# An antibody Fv against a Bacillota Nudix hydrolase domain-containing protein

Target sequence: MKRDFAVAVKAIIVNKDKVLLLHRSKKEMESSYINRREPWDLPGGGLRFFENCPNGLLREIEEETGIIAKIIEPFNVYDVIKSNIHLTIITYICECDTYNVYLSSEHDAFYWLTLDEVRNSNIPKWLKREFEAALKKLK

Starting Fv, numbered sequentially along each chain: VH: QVQLQESGAEVMKPGASVKISCKATGYDLEYYRMEWMKQRPGGGLEYIGEIQPFFGITYYNEKFKGKATFTADTSSNTAYMQLSSLTSEDSAVYYCARLNGSQEYWGQGTTLTVSS VL: DIELTQSPATLSVTPGDSVSLSCRASQSVGRFLHWYQQKSHEPPRLLIKYASTRASGIPSRFSGSGSGTDFTLSINSVETEDFGMYFCGQSSQRLITFGGGTKLEIK

Computed backbone of the complex, before any changes:
Amino acid sequence: MKRDFAVAVKAIIVNKDKVLLLHRSKKEMESSYINRREPWDLPGGGLRFFENCPNGLLREIEEETGIIAKIIEPFNVYDVIKSNIHLTIITYICECDTYNVYLSSEHDAFYWLTLDEVRNSNIPKWLKREFEAALKKLK
Amino acid sequence: QVQLQESGAEVMKPGASVKISCKATGYDLEYYRMEWMKQRPGGGLEYIGEIQPFFGITYYNEKFKGKATFTADTSSNTAYMQLSSLTSEDSAVYYCARLNGSQEYWGQGTTLTVSS
Amino acid sequence: DIELTQSPATLSVTPGDSVSLSCRASQSVGRFLHWYQQKSHEPPRLLIKYASTRASGIPSRFSGSGSGTDFTLSINSVETEDFGMYFCGQSSQRLITFGGGTKLEIK
């Protein structure tokens, strides 16, 4: 059985007092090796072999959202380990100066959320913690 | 097979209130914003505003603040718009729509007639 | 508010003709300009999203071009089913606005 390693880069994009959250399309969820049931997502994706993290992240952000973002800092690293893949995910805090989003086919909705909207929602707790930390960091 | 089915035509008197429903089938209304539009006879479309049920967020065009109120019932997969203090200026066709993304879905329209 | 001005107000043509409809925005909307067709007693139907992207199921005779403030919807070889109203709409700001429409009618 072949076992693969992969790296994905993800962005917590902040504009003023809001963070960007994406909703995955049904097709994207069905094709996922990692999680077929989680509808919420951050901009980002897998690194190409000859691509460093900053360039891969900025590419994925633009491809998925149309946003030209500024990377502020790396934020978190975590792993998803399955029988056939070990995925390491690196999360970055980013900024942008627009609320306009042009979605790719991987996502079918987007939301700009304030800290209160994050806290009062039923999004997963790990997303709440990351959004709250990023918003507080860039106040 | 996404469909938005609005409630039937309404004839109302000035000063009354009306509640228009928009039932979504083929997707879970909770995770998507729902927009509302007004179209007077022979006129163009006006955006009234939107609701996002999962986050409890509403936005209203300033022209319709105090006139329109959005709610949603996620258990019945139905969005609602209430129009208050009706006048003849409120006579129009009203649409619900899901506009976010590359595909759009529109309700069939609800005709509201306000007459004395 | 971003105002969208459509011209001409009415366009009379014979089936088989090719036509262009104009939409001008009062300020830049980037690519966030959309085209709709509306027939009598029907809801609007999305034709073109994001200035030039044809919606699913829309015939290739419909195409969109432009960016910023000036946009064009082109219909090559108008068919009898194409007569009706055409609207542009913009979503570059939270407040969505629409043009007044162009009526495409049989000559």

All structures and outcomes described here are computational predictions, not experimental measurements.

## Design 1

Swapping heavy-chain F to V at position 55 ranks far worse than the reference, the best design so far and here the starting Fv. In CDR-H2, F55 lies against a largely hydrophobic target patch: L21, W40, Y111, L113, S121 and I123. The variant cannot be placed reliably, probably because valine is too short to cover that patch.

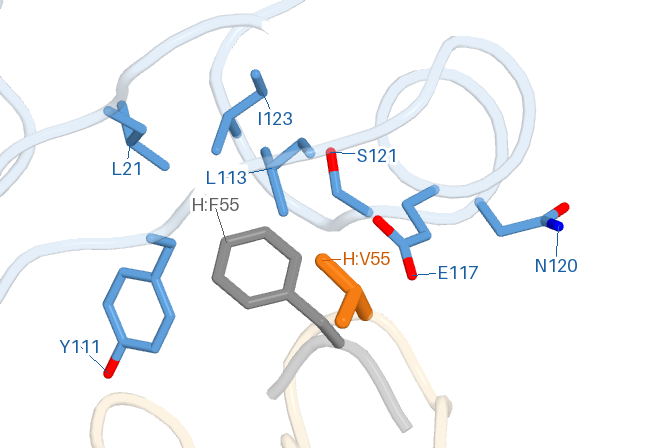
Heavy-chain F to V at position 55 near target L21, Y111, L113 and I123, with the old side chain gray, the new one orange and the target blue. Dashes in these pictures mark polar contacts in a single prediction; the text goes by what most predictions agree on, which may be fewer bonds.

## Design 2

Heavy-chain R to D at position 33, F to N at 54 and I to S at 57, with light-chain F to Y at 32, come out far behind in the prediction. In the reference, heavy-chain R33 hydrogen-bonds to the backbone of target F110, F54 meets target W40, N122 and I123, and I57 meets target E117. Light-chain F32 covers target N100, V101 and Y102. No dependable complex emerges, and no swap can be singled out.

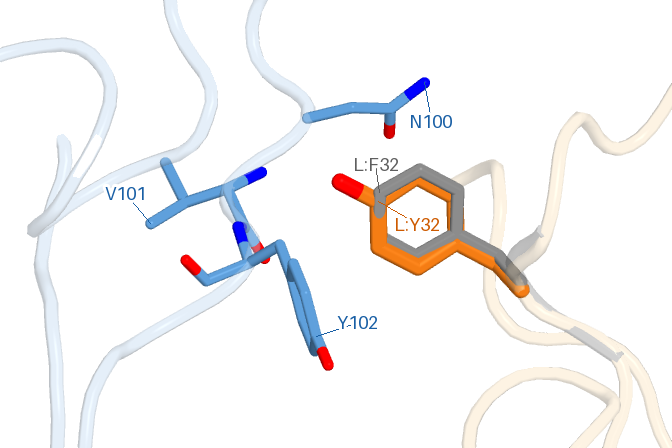
Light-chain F to Y at position 32, laid onto the reference pose beside target N100, V101 and Y102.

## Design 3

Light-chain Y to Q at position 50 is strongly disfavored by the calculation. This CDR-L2 tyrosine rests against target Y102, and with glutamine the binding mode becomes uncertain. A flexible amide presumably cannot replace the flat surface that one aromatic ring offers another.

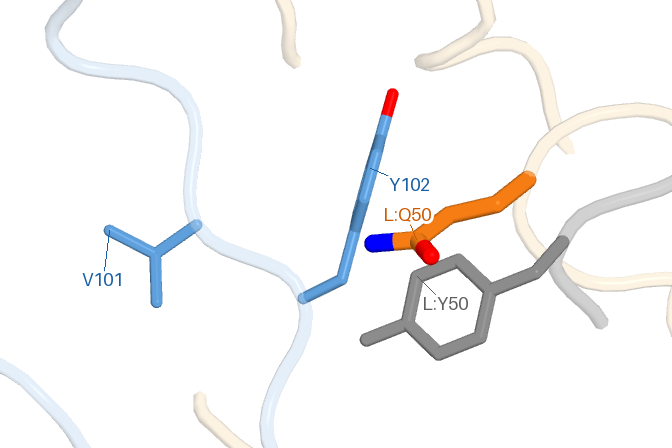
Light-chain Y to Q at position 50, with target V101 and Y102.

## Design 4

Heavy-chain Q to E at position 103 and light-chain R to K at 31 together rank better and form the new reference. Neither residue at heavy-chain 103 touches the target consistently, while light-chain K31 gives up the arginine's contact with target Y102. That contact appears dispensable, but the contacts do not explain the gain.

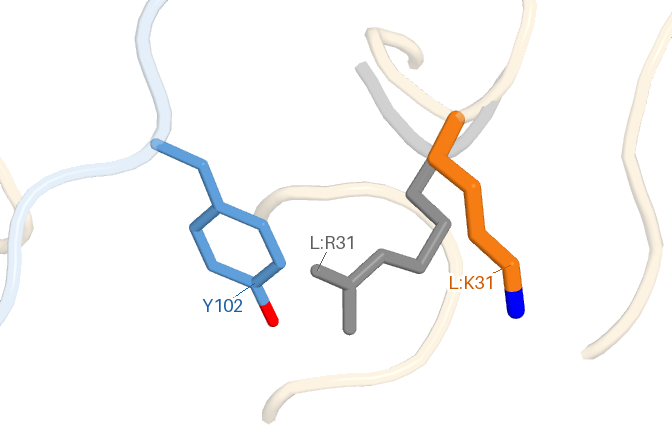
Light-chain R to K at position 31 beside target Y102.

## Design 5

Light-chain F to I at position 32 and S to Y at 92 are predicted to be very damaging. In the reference, light-chain F32 lies against target N100 and V101, and S92 grazes that same N100. The variant's placement is unreliable. Losing a flat ring, adding bulk nearby, or both may spoil the fit to this target loop.

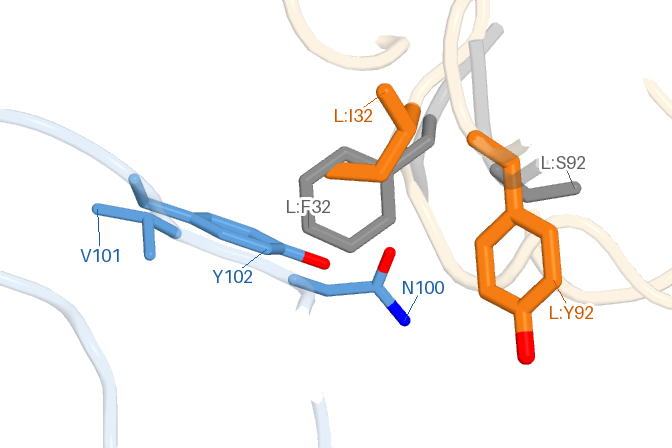
Light-chain F to I at position 32 and S to Y at 92, with target N100, V101 and Y102.

## Design 6

Heavy-chain I to K at position 57 is predicted to strengthen binding and is carried forward. Isoleucine merely leans against target E117. Lysine keeps that contact, adds a salt bridge to it and hydrogen-bonds to the backbone of target W112. A long, positive side chain seems a better partner for this acidic helix residue.

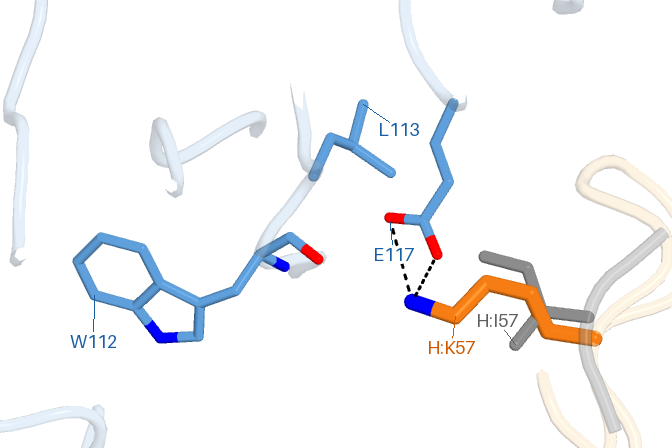
Heavy-chain I to K at position 57 near target W112, L113 and E117.

## Design 7

The calculation heavily disfavors heavy-chain R to E at position 33, F to S at 54 and F to I at 55, combined with light-chain S to F at 92. These swaps reverse the charge facing the backbone of target F110, remove both rings beside target W40 and I123, and enlarge a residue whose backbone bonds to target N100. Any of them could explain why no credible pose is found.

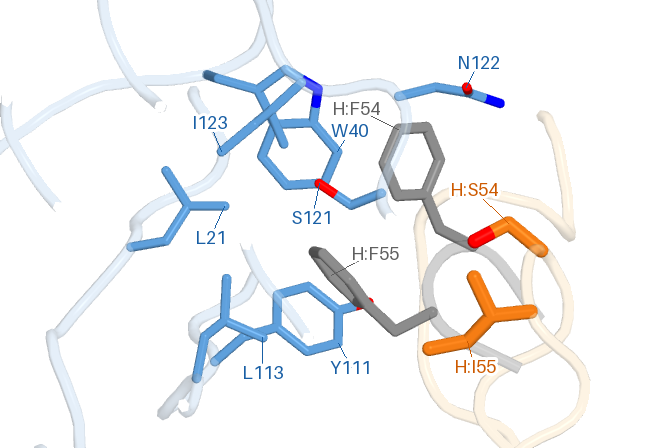
Heavy-chain F to S at position 54 and F to I at 55, laid onto the reference pose near target W40, Y111 and I123.

## Design 8

Light-chain T to V at position 53 and L to T at 95 are predicted to be tolerated, ranking about level with the reference, which stays. Neither original residue holds a lasting contact. Light-chain V53 only brushes target Y102 and T95 remains uninvolved, so both positions look peripheral.

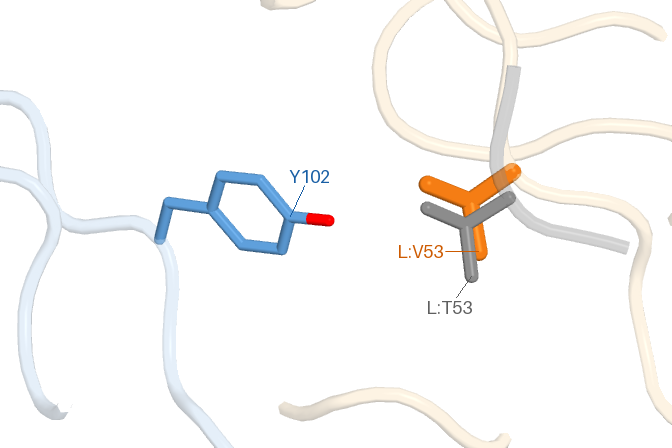
Light-chain T to V at position 53 beside target Y102.

## Design 9

With heavy-chain Q to I at position 52, the design ranks worse and is dropped. Both side chains sit against target Y111. The glutamine hydrogen-bonded to it in the starting model, but not in the current reference, so the contacts offer no clear explanation.

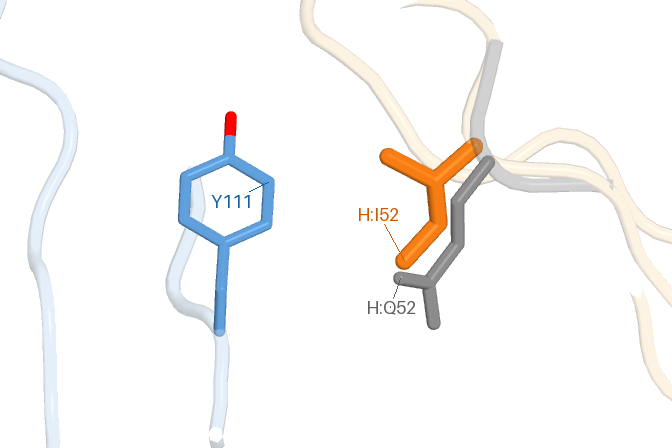
Heavy-chain Q to I at position 52 beside target Y111.

## Design 10

Heavy-chain Y to G at position 32 and light-chain F to L at 32 fall far behind in the prediction. The CDR-H1 tyrosine contacts target H23, D108 and A109 and hydrogen-bonds to D108, all beyond glycine's reach. Leucine removes the ring facing target N100 to Y102. The complex is poorly defined, and the two effects cannot be separated.

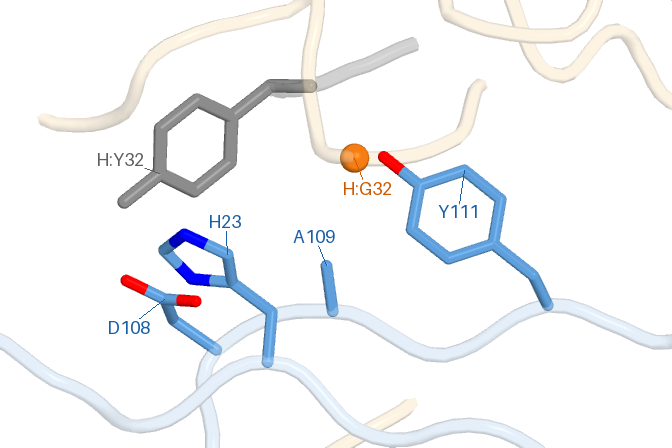
Heavy-chain Y to G at position 32 near target H23, D108 and A109.

## Design 11

On its own, heavy-chain Y to R at position 32 is predicted to weaken binding greatly. Arginine could in principle pair with target D108, yet no trustworthy pose results. The tyrosine's ring, fitted against target H23 and A109, probably matters alongside its hydrogen bond.

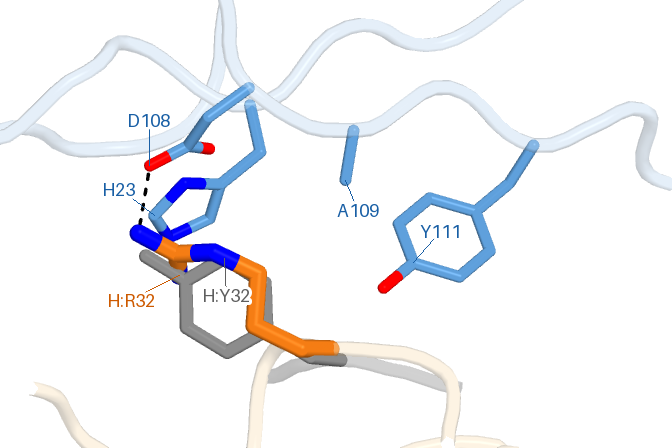
Heavy-chain Y to R at position 32, with target H23, D108 and A109.

## Design 12

Heavy-chain S to P at position 102 makes little difference to the ranking and is not kept. This CDR-H3 serine has no persistent target contact, and proline only skims target L103, S104, H107 and D108. The position seems to have room for another side chain, but such light contact brings no evident benefit.

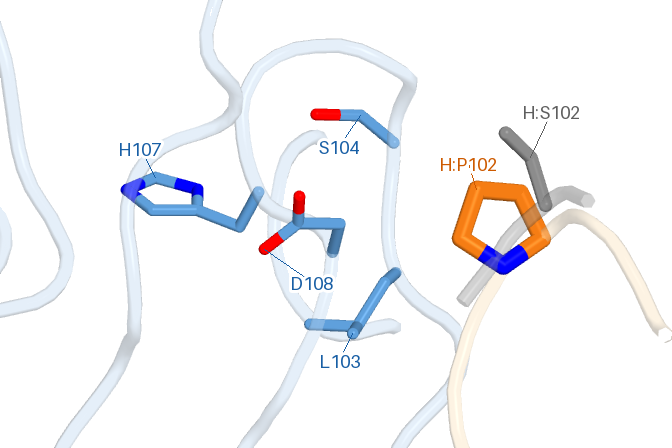
Heavy-chain S to P at position 102 near target L103, S104, H107 and D108.

## Design 13

Heavy-chain F to Y at position 54 and K to I at 57 rank far worse. Heavy-chain Y54 keeps the ring's contacts and adds hydrogen bonds to target W40 and the backbone of N122 and I123, while neighboring F55 regains target L21. However, heavy-chain I57 forfeits the salt bridge to target E117 and the bond to W112.

Undoing design 6 probably explains part of the drop, though the tyrosine may contribute too. Extra hydrogen bonds do not guarantee a better prediction.

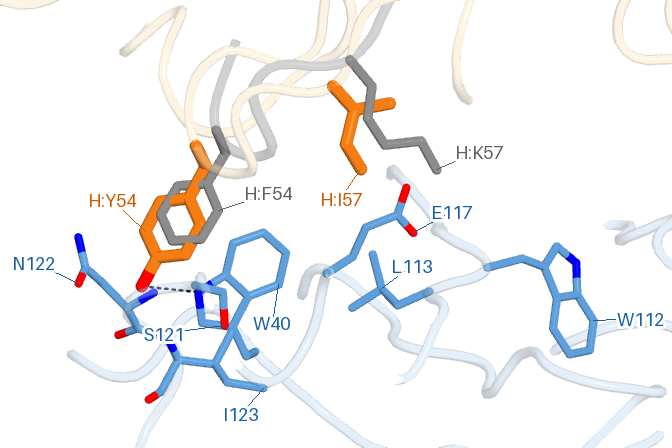
Heavy-chain F to Y at position 54 and K to I at 57, with target W40, W112, E117, N122 and I123.

## Design 14

Heavy-chain M to T at position 34, Q to I at 52, N to Y at 100 and S to Q at 102 come out ahead in the prediction and become the reference. Heavy-chain Q102 now hydrogen-bonds to the backbone of target L103 and S104 and rests against S105, plausibly because glutamine reaches farther than serine.

Elsewhere in the heavy chain, Y100 loses the asparagine's contact and backbone hydrogen bond with target F110, I52 still meets target Y111, and position 34 stays out of contact. No swap can claim the gain alone, and I52 ranked worse by itself in design 9.

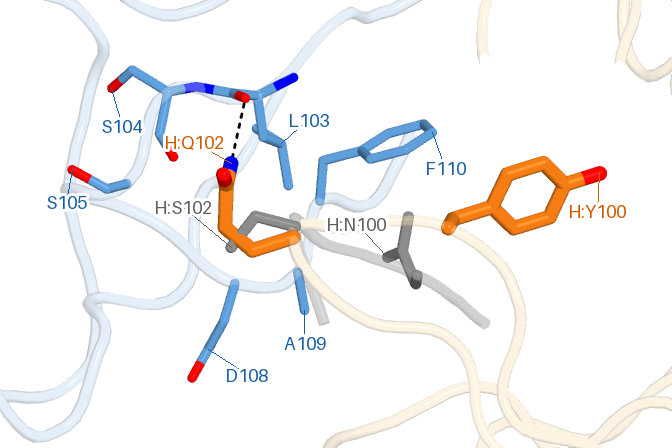
Heavy-chain N to Y at position 100 and S to Q at 102 near target L103, S104, S105 and F110.

## Design 15

Heavy-chain Y to D at position 32 is predicted to be highly damaging, leaving the pose unresolved. Aspartate would bring a negative charge near target D108. Since arginine also ranked far worse here, the likelier common cause is loss of the tyrosine's shape and hydrogen bond.

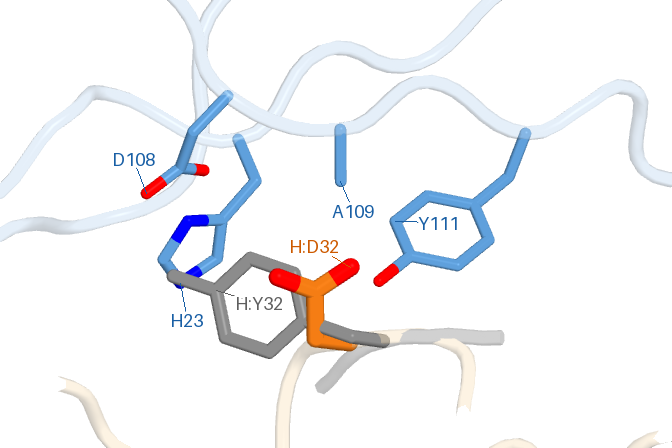
Heavy-chain Y to D at position 32 beside target H23, D108 and A109.

## Design 16

Heavy-chain R to I at position 33, F to V at 54 and F to L at 55, plus light-chain F to H at 32, rank far below the reference. Isoleucine's side chain cannot hydrogen-bond to target F110, and smaller residues replace the phenylalanines facing target W40, I123 and Y102. Keeping the heavy-chain replacements hydrophobic does not secure a convincing complex, though individual effects are unknown.

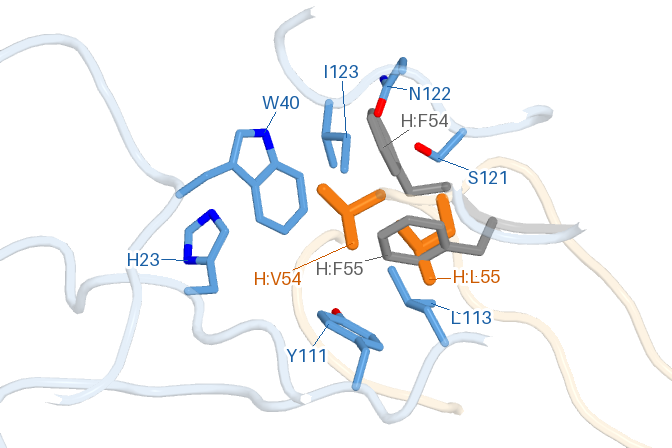
Heavy-chain F to V at position 54 and F to L at 55 near target W40, Y111, L113 and I123.

## Design 17

Heavy-chain R to Y at position 98, with light-chain F to N at 32, Y to W at 50 and S to F at 92, is sharply disfavored by the calculation. Heavy-chain R98 only just reaches target D108, whereas the light-chain residues surround target N100 to Y102. Reshaping that cradle may be why the model settles on no clear pose, but no swap is isolated.

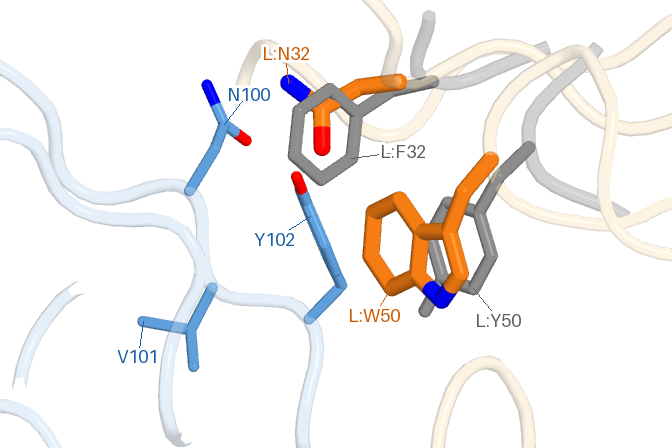
Light-chain F to N at position 32 and Y to W at 50, with target N100, V101 and Y102.

## The best design

Design 14, which includes the swaps from designs 4 and 6, is the overall best. It ranks far better than the start and has a confidently predicted interface.

Its sequence: VH: QVQLQESGAEVMKPGASVKISCKATGYDLEYYRTEWMKQRPGGGLEYIGEIIPFFGKTYYNEKFKGKATFTADTSSNTAYMQLSSLTSEDSAVYYCARLYGQEEYWGQGTTLTVSS VL: DIELTQSPATLSVTPGDSVSLSCRASQSVGKFLHWYQQKSHEPPRLLIKYASTRASGIPSRFSGSGSGTDFTLSINSVETEDFGMYFCGQSSQRLITFGGGTKLEIK

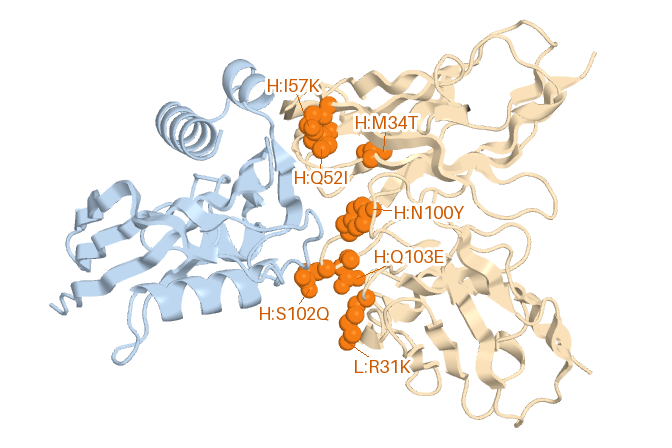
The final complex, with the target pale blue, the binder pale orange and side chains that differ from the start as orange spheres.

## What this target wants from a binder

The predictions favor aromatic residues at separate anchor sites. Single swaps support heavy-chain F55 on the hydrophobic patch around target Y111, L113 and I123, heavy-chain Y32 at target H23 and D108, and light-chain Y50 against target Y102.

Heavy-chain R33 and F54 and light-chain F32 and S92 also look worth keeping, although they were changed only in combinations. Heavy-chain Y31, never swapped, contacts target H23, W40 and Y111 in both the starting and final models.

Around these anchors, the calculation favors a positive side chain at heavy-chain 57. Its salt bridge to target E117 persists in the final model, though its bond to W112 does not. A longer polar residue at heavy-chain 102, bonding to the backbone of target L103 and S104, is promising but unproven alone.

The predictions argue against shrinking the anchor rings or replacing them with charged residues and, less certainly, against acidic residues at heavy-chain 33 or bulk at light-chain 92.